Designing a nanobody against Cas2

The starting design is a nanobody (VHH) that sits against two helices of the CRISPR-associated endoribonuclease Cas2 from Chloroflexota, using both its CDR loops and its framework.

Target sequence: MNRVIVTYDITDDKARKKISDCCLDYGLDRHQFSVFSGLLKPIHLRALAKALEPLTETGQVLIIQIAADDWEKRIEIGARP

Starting design: QVQLVESGGGLVQPGGSLRLSCAASGSIVSKNLMGWYRQAPGKQRELVAHIFTNGMTNYADSVKGRFTISRDNAKNTVYLQMNSLKPEDTAVYYCNEYQRYSGDGDYGDGGAIESWGQGTQVTVSS

Residues are numbered sequentially along each chain, not by an antibody scheme. The binder's L33, H50, F52 and Y98 gather around target Y26, while T53 and N54 hydrogen-bond to target D25 and D21. Framework residues meet target I43, H44, A47 and K50. In CDR3, R100 and E114 form salt bridges with target D29 and K41.

However plausible they seem, all structures and binding effects here are computed, not measured. Each design is compared with its parent, the best design up to that point.

1. Q: What happens with F52A in CDR2, plus G111D and A112P in CDR3? A: Predicted affinity decreases sharply, and the start remains the parent. No reliable pose emerges. F52 lies against target C22, D25, Y26 and A51, a surface alanine is too small to cover. The other mutations restrict the backbone where G111 hydrogen-bonds to target G27, so any of the three could be responsible.

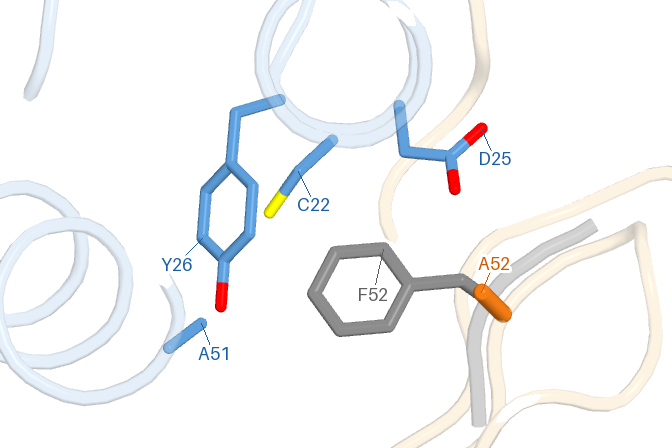
F52A with target C22, D25, Y26 and A51; in the close-ups, the old side chain is gray, the new one orange and the target's residues blue. Here and below, any dashes link polar atoms that lie close in one sampled model; the text goes by what most predictions agree on, which may be fewer bonds.

2. Q: How does T53N in CDR2 fare? A: It is computed to be highly unfavorable and is dropped. T53 rests on target D25 and hydrogen-bonds to it through both backbone and side chain, whereas the variant has no dependable placement. Asparagine is also polar, so the site probably depends on threonine's particular shape and hydroxyl position.

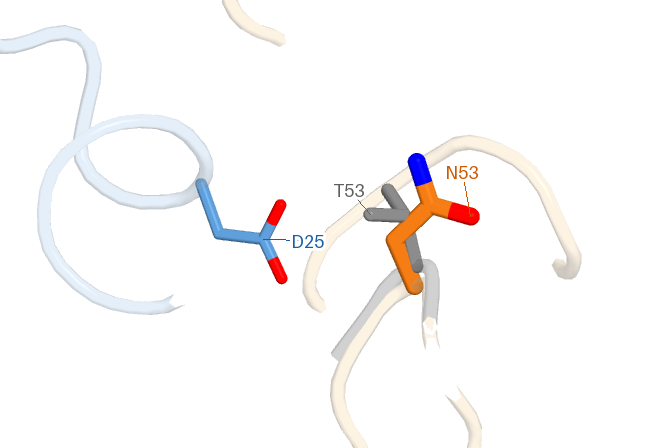
T53N beside target D25.

3. Q: What does E114S do in CDR3? A: It is predicted to be very harmful, so the parent stays. E114 pairs with target K41, and both touches and hydrogen-bonds to target H44. With serine, the binder's position becomes uncertain. A short, neutral side chain cannot supply the salt bridge, which may explain the loss.

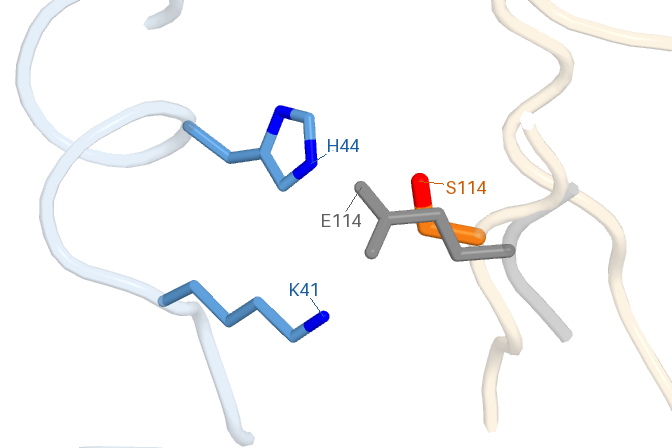
E114S laid onto the parent's pose, with target K41 and H44.

4. Q: And E114D, at the same position? A: Predicted affinity increases, and this design becomes the parent. Aspartate keeps the interactions with target K41 and H44 using one less methylene. Binder L47 now reaches target K50 and W116 reaches I43, while R100 and G111 lose hydrogen bonds to the target backbone at L28 and G27. The shorter acid may let the framework settle closer.

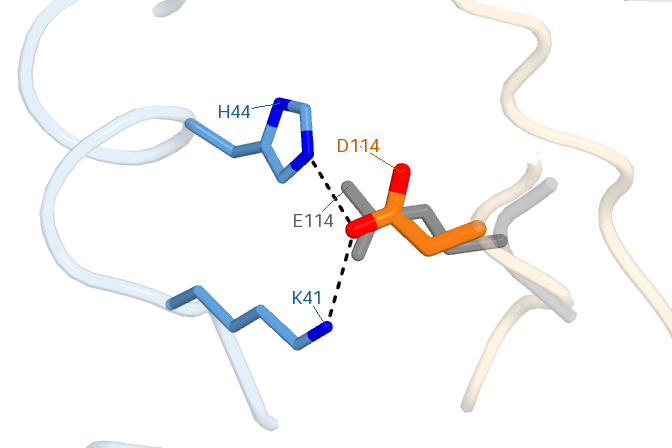
E114D with target K41 and H44.

5. Q: What follows from Y98H in CDR3? A: The design is far inferior by the score and is discarded. Y98 packs against target Y26, L40 and H44, but histidine makes no lasting contact here. The binder shifts, and its N54 loses the hydrogen bond to target D21. Tyrosine's larger ring seems to help seat the binder between the helices.

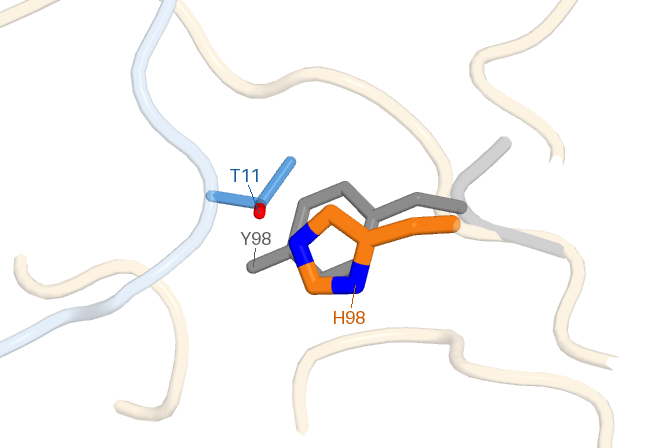
Y98H with target T11, the old binder laid onto the new pose.

6. Q: How does L33M in CDR1 compare? A: It is computed to be unfavorable, and leucine stays. Both side chains touch target Y26, but the framework loses the hydrogen bond from Y37 to target H44, along with the packing of L47 on K50 and W116 on I43. Leucine's compact, branched shape may position the binder better than flexible methionine.

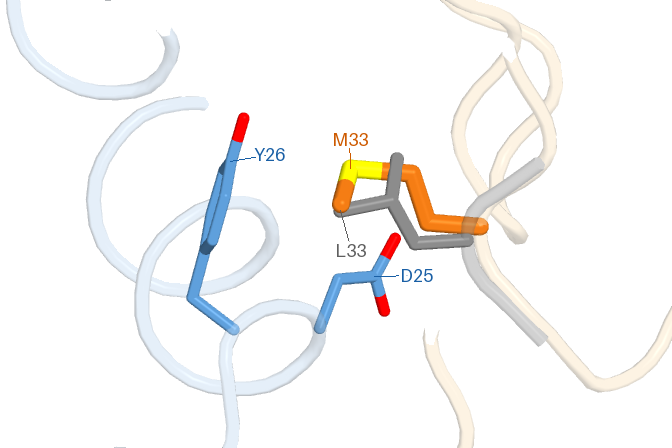
L33M beside target D25 and Y26.

7. Q: What about G111F in CDR3? A: It is predicted to be harmless, with no clear gain, and is not kept. In this parent G111 has no persistent target contact, and phenylalanine finds none either. A large hydrophobic side chain presumably adds little unless it has a surface to cover.

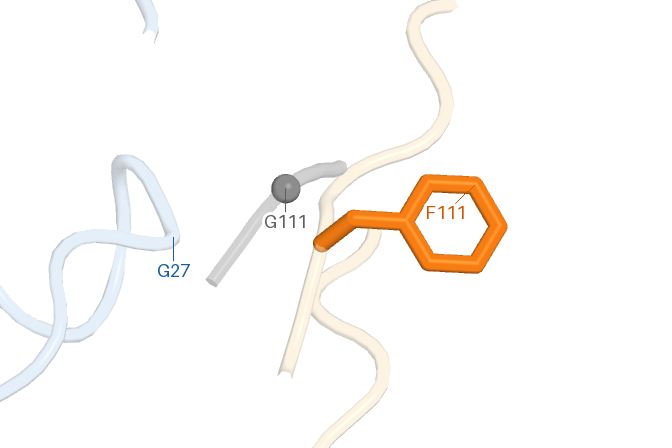
G111F near target G27.

8. Q: What comes of T53H and N58Q in CDR2, with R100W in CDR3? A: Predicted affinity decreases greatly, leaving the parent unchanged. The parent's T53 bonds to target D25, N58 touches A51, and R100 lies along L24 and G27. All three replacements are bulkier, and no trustworthy pose results. Design 2 makes the loss of threonine a suspect, but the effects cannot be separated.

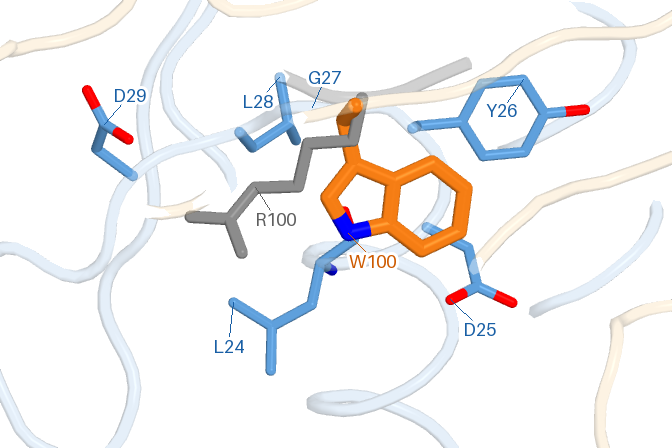
R100W laid onto the parent's pose, with target L24 through D29.

9. Q: How do L33Y, T53A and G111F behave together? A: The combination is computed to be very unfavorable and is set aside. It has no well-defined pose. Tyrosine adds bulk where L33 meets target Y26, and alanine removes the hydroxyl that bonds to target D25. G111F alone made little difference, which points toward the other two without singling out either.

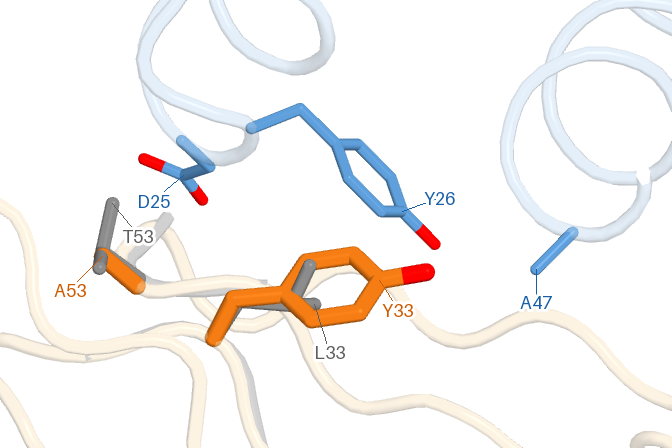
L33Y and T53A laid onto the parent's pose, with target D25, Y26 and A47.

10. Q: What does N96M do at the base of CDR3? A: Predicted affinity is essentially unchanged, so asparagine stays. Methionine packs against target H44, which N96 only grazes, and binder D114 gains packing on target K41. However, binder Y37 loses its hydrogen bond to H44. The gains and the loss may roughly cancel.

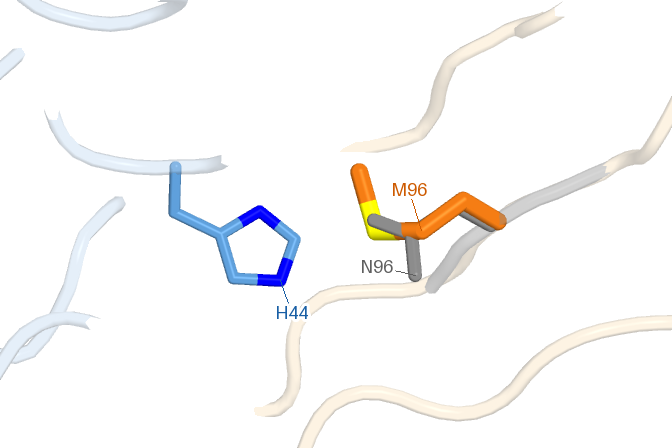
N96M beside target H44.

11. Q: What is the effect of M56L and Y59M in CDR2, with R100K in CDR3? A: The set is predicted to be very harmful and is rejected. M56 lies on target K18 and C22, contacts that leucine fails to hold, and position 59 loses its faint touch on target K50. K100 meets target D25 and G27 instead of L24 and G27. Binder Y107 gains contact with target E76, evidently without compensating. No single mutation can be blamed.

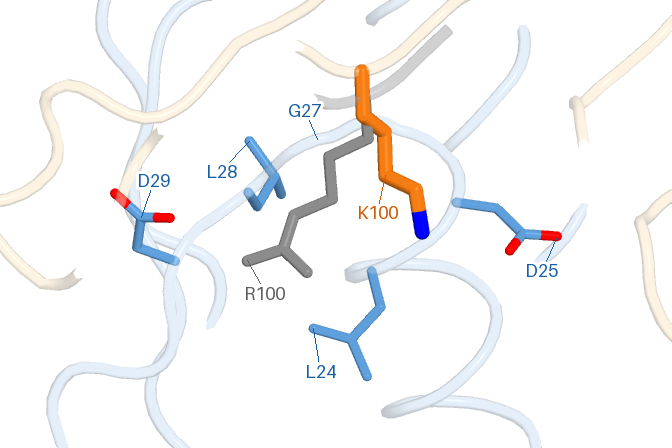
R100K with target L24, D25, G27, L28 and D29.

12. Q: What happens when CDR3 takes D104R, G105D and D106P? A: The design is superior by the score, and all three carry into the new parent. None of these positions holds a steady target contact before or after, so contacts do not explain the gain. Proline may stiffen the loop, or the reduced negative charge may suit the nearby acidic surface, but neither idea is tested separately.

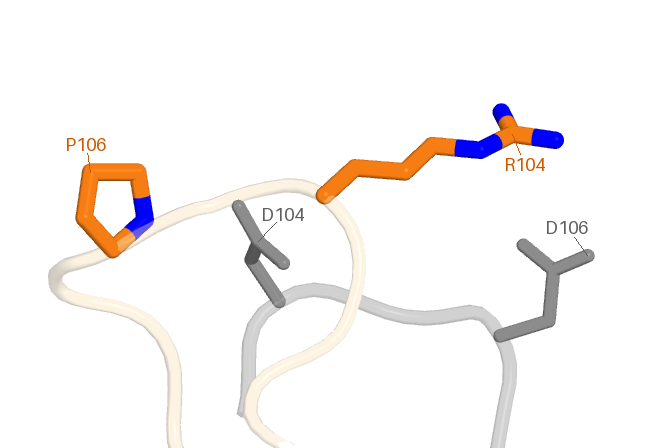
D104R and D106P, the old binder laid onto the new pose, with no target residue close enough to be drawn.

13. Q: How does R100Y in CDR3 fare? A: Predicted affinity decreases markedly, and arginine is retained. R100 rests against target L24, whereas tyrosine rests against G27, and binder D114 gains packing on target K41. These small changes hardly account for so large a drop. Arginine's reach and positive charge may suit the neighborhood of target D25 and D29.

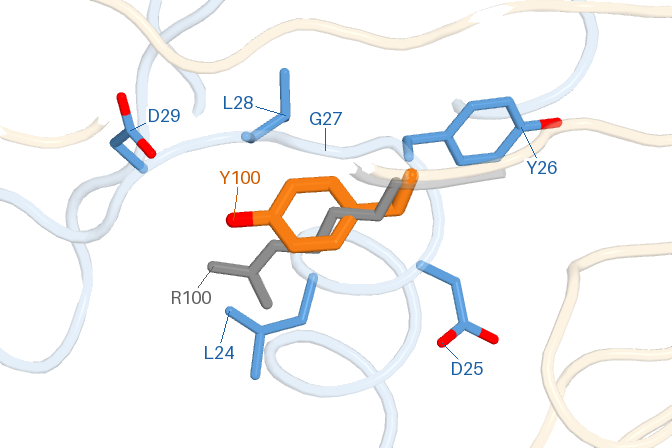
R100Y with target L24 through D29.

14. Q: What does N54F do in CDR2? A: It is computed to be favorable and joins the parent. Asparagine's hydrogen bond to target D21 gives way to a ring lying across K18, D21, C22 and D25. Binder M56 also reaches target L55, although D109 loses a salt bridge to target R3 and W116 leaves H44. Even charged residues have carbon surfaces, and covering these probably outweighs an exposed hydrogen bond.

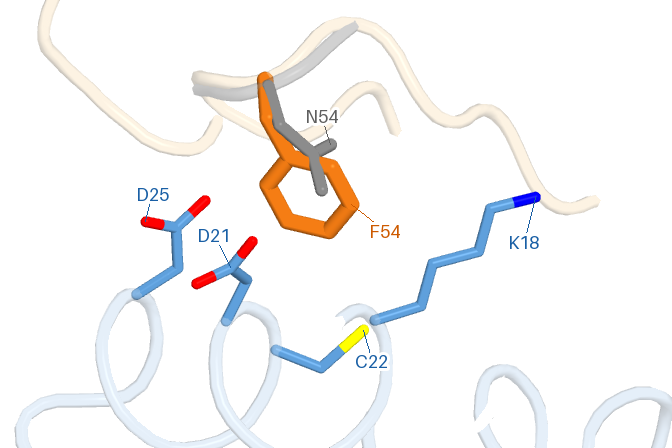
N54F with target K18, D21, C22 and D25.

15. Q: What follows from F52I in CDR2, with G108L and G110K in CDR3? A: This design is much inferior by the score and goes no further. Of the four target residues under F52, isoleucine keeps only D25. Binder H50 also loses target A47, and F54 loses C22, despite new contacts from Y37, Y98 and P106. Neither L108 nor K110 engages the target steadily. Losing the ring is a plausible cause, though the glycine replacements could contribute.

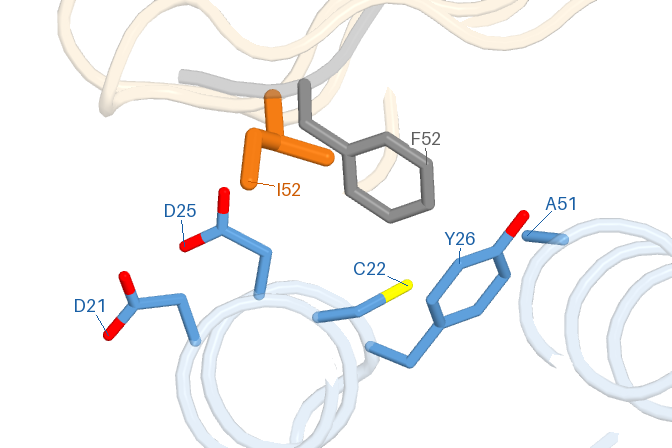
F52I with target D21, C22, D25, Y26 and A51.

16. Q: And L33F in CDR1? A: It is predicted to be strongly harmful, so leucine stays. Phenylalanine touches target D25 as well as Y26, and binder Y37 and R100 regain hydrogen bonds, while N58 loses target K50. Extra contacts therefore do not guarantee a better prediction. As with methionine, the likely difficulty is shape, though the contacts do not show it directly.

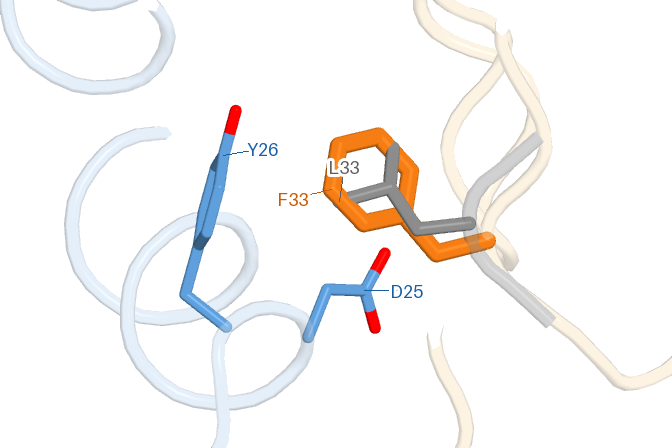
L33F beside target D25 and Y26.

17. Q: What comes of F52Y in CDR2, with Y98L and D114Y in CDR3? A: Predicted affinity decreases steeply, and the parent stands. No credible pose is found. The mutations add a hydroxyl to the ring beside target C22 and A51, remove the ring against Y26 and H44, and eliminate the charge paired with K41. The last echoes design 3, but each could matter.

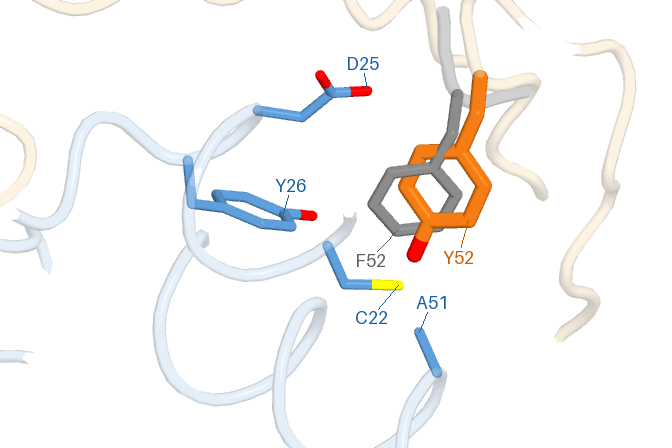
F52Y laid onto the parent's pose, with target C22, D25, Y26 and A51.

18. Q: How do T53K and F54Y in CDR2 combine with Y98H in CDR3? A: They are computed to be highly unfavorable and are not adopted. K53 keeps the backbone hydrogen bond to target D25 and replaces the side-chain one with a salt bridge. Y54 retains only target D21, and binder M56 loses L55. This time H98 stays against target Y26 and H44, even hydrogen-bonding to H44. The new polar bonds may not repay the lost packing, but individual contributions are unresolved.

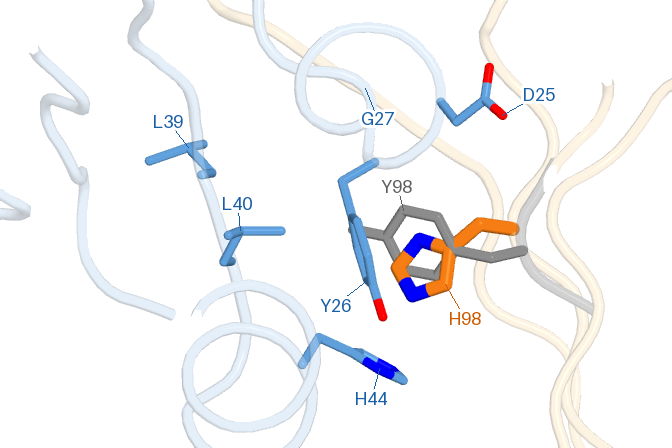
Y98H with target D25, Y26, G27, L39, L40 and H44.

19. Q: What about N58D in CDR2, with Y98A and D105Y in CDR3? A: The design is far inferior by the score, and the parent is kept. D58 only brushes target K50 and A51, where asparagine packs. A98 loses target Y26 and scarcely reaches H44, while Y105 gives up a marginal contact with target D29. Binder H50 also loses its packing on Y26 and A47. A gap left by the tyrosine is a reasonable, unproven explanation.

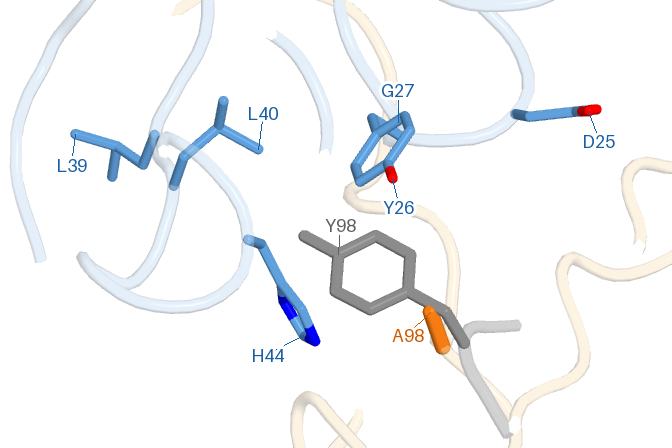
Y98A with target D25, Y26, G27, L39, L40 and H44.

The best design overall is design 14, which carries N54F, D104R, G105D, D106P and E114D. It is far superior to the start by the score, and its interface is predicted with confidence.

Final design: QVQLVESGGGLVQPGGSLRLSCAASGSIVSKNLMGWYRQAPGKQRELVAHIFTFGMTNYADSVKGRFTISRDNAKNTVYLQMNSLKPEDTAVYYCNEYQRYSGRDPYGDGGAIDSWGQGTQVTVSS

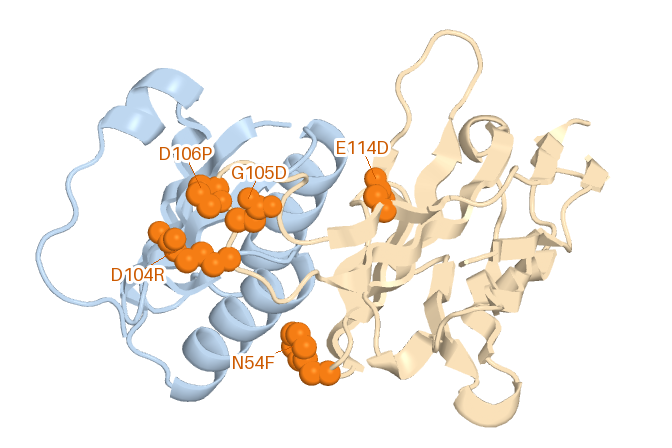
The final complex, with the target pale blue, the binder pale orange and side chains that differ from the start as orange spheres.

What does this target want from a binder? The predictions favor broad hydrophobic cover over the target helix running from K18 to Y26, supplied by binder F52, F54 and M56. Around target Y26 they favor close-fitting shapes: leucine at 33 and tyrosine at 98, alongside H50, which donates or accepts a hydrogen bond there. Threonine at 53 suits target D25, and arginine at 100 suits the stretch around L24 and G27.

On the other helix, the predictions favor an acid at binder position 114 facing target K41 and H44, preferably aspartate. Binder Y37, R45, L47, N58 and W116 cover target I43, A47, K50 and A51, and D61 pairs with K50, although most of these positions are untested. The CDR3 segment from 104 to 106 offers predicted gains without steady contact.

The predictions argue against removing the charge at 114, shrinking the rings at 52 and 98, replacing T53 or R100, or putting larger side chains at 33. The evidence for position 52 comes only from combined mutations. Added bulk at 96 or 111 brings no computed benefit, and a new contact is worth judging by what it disturbs as well as by what it covers.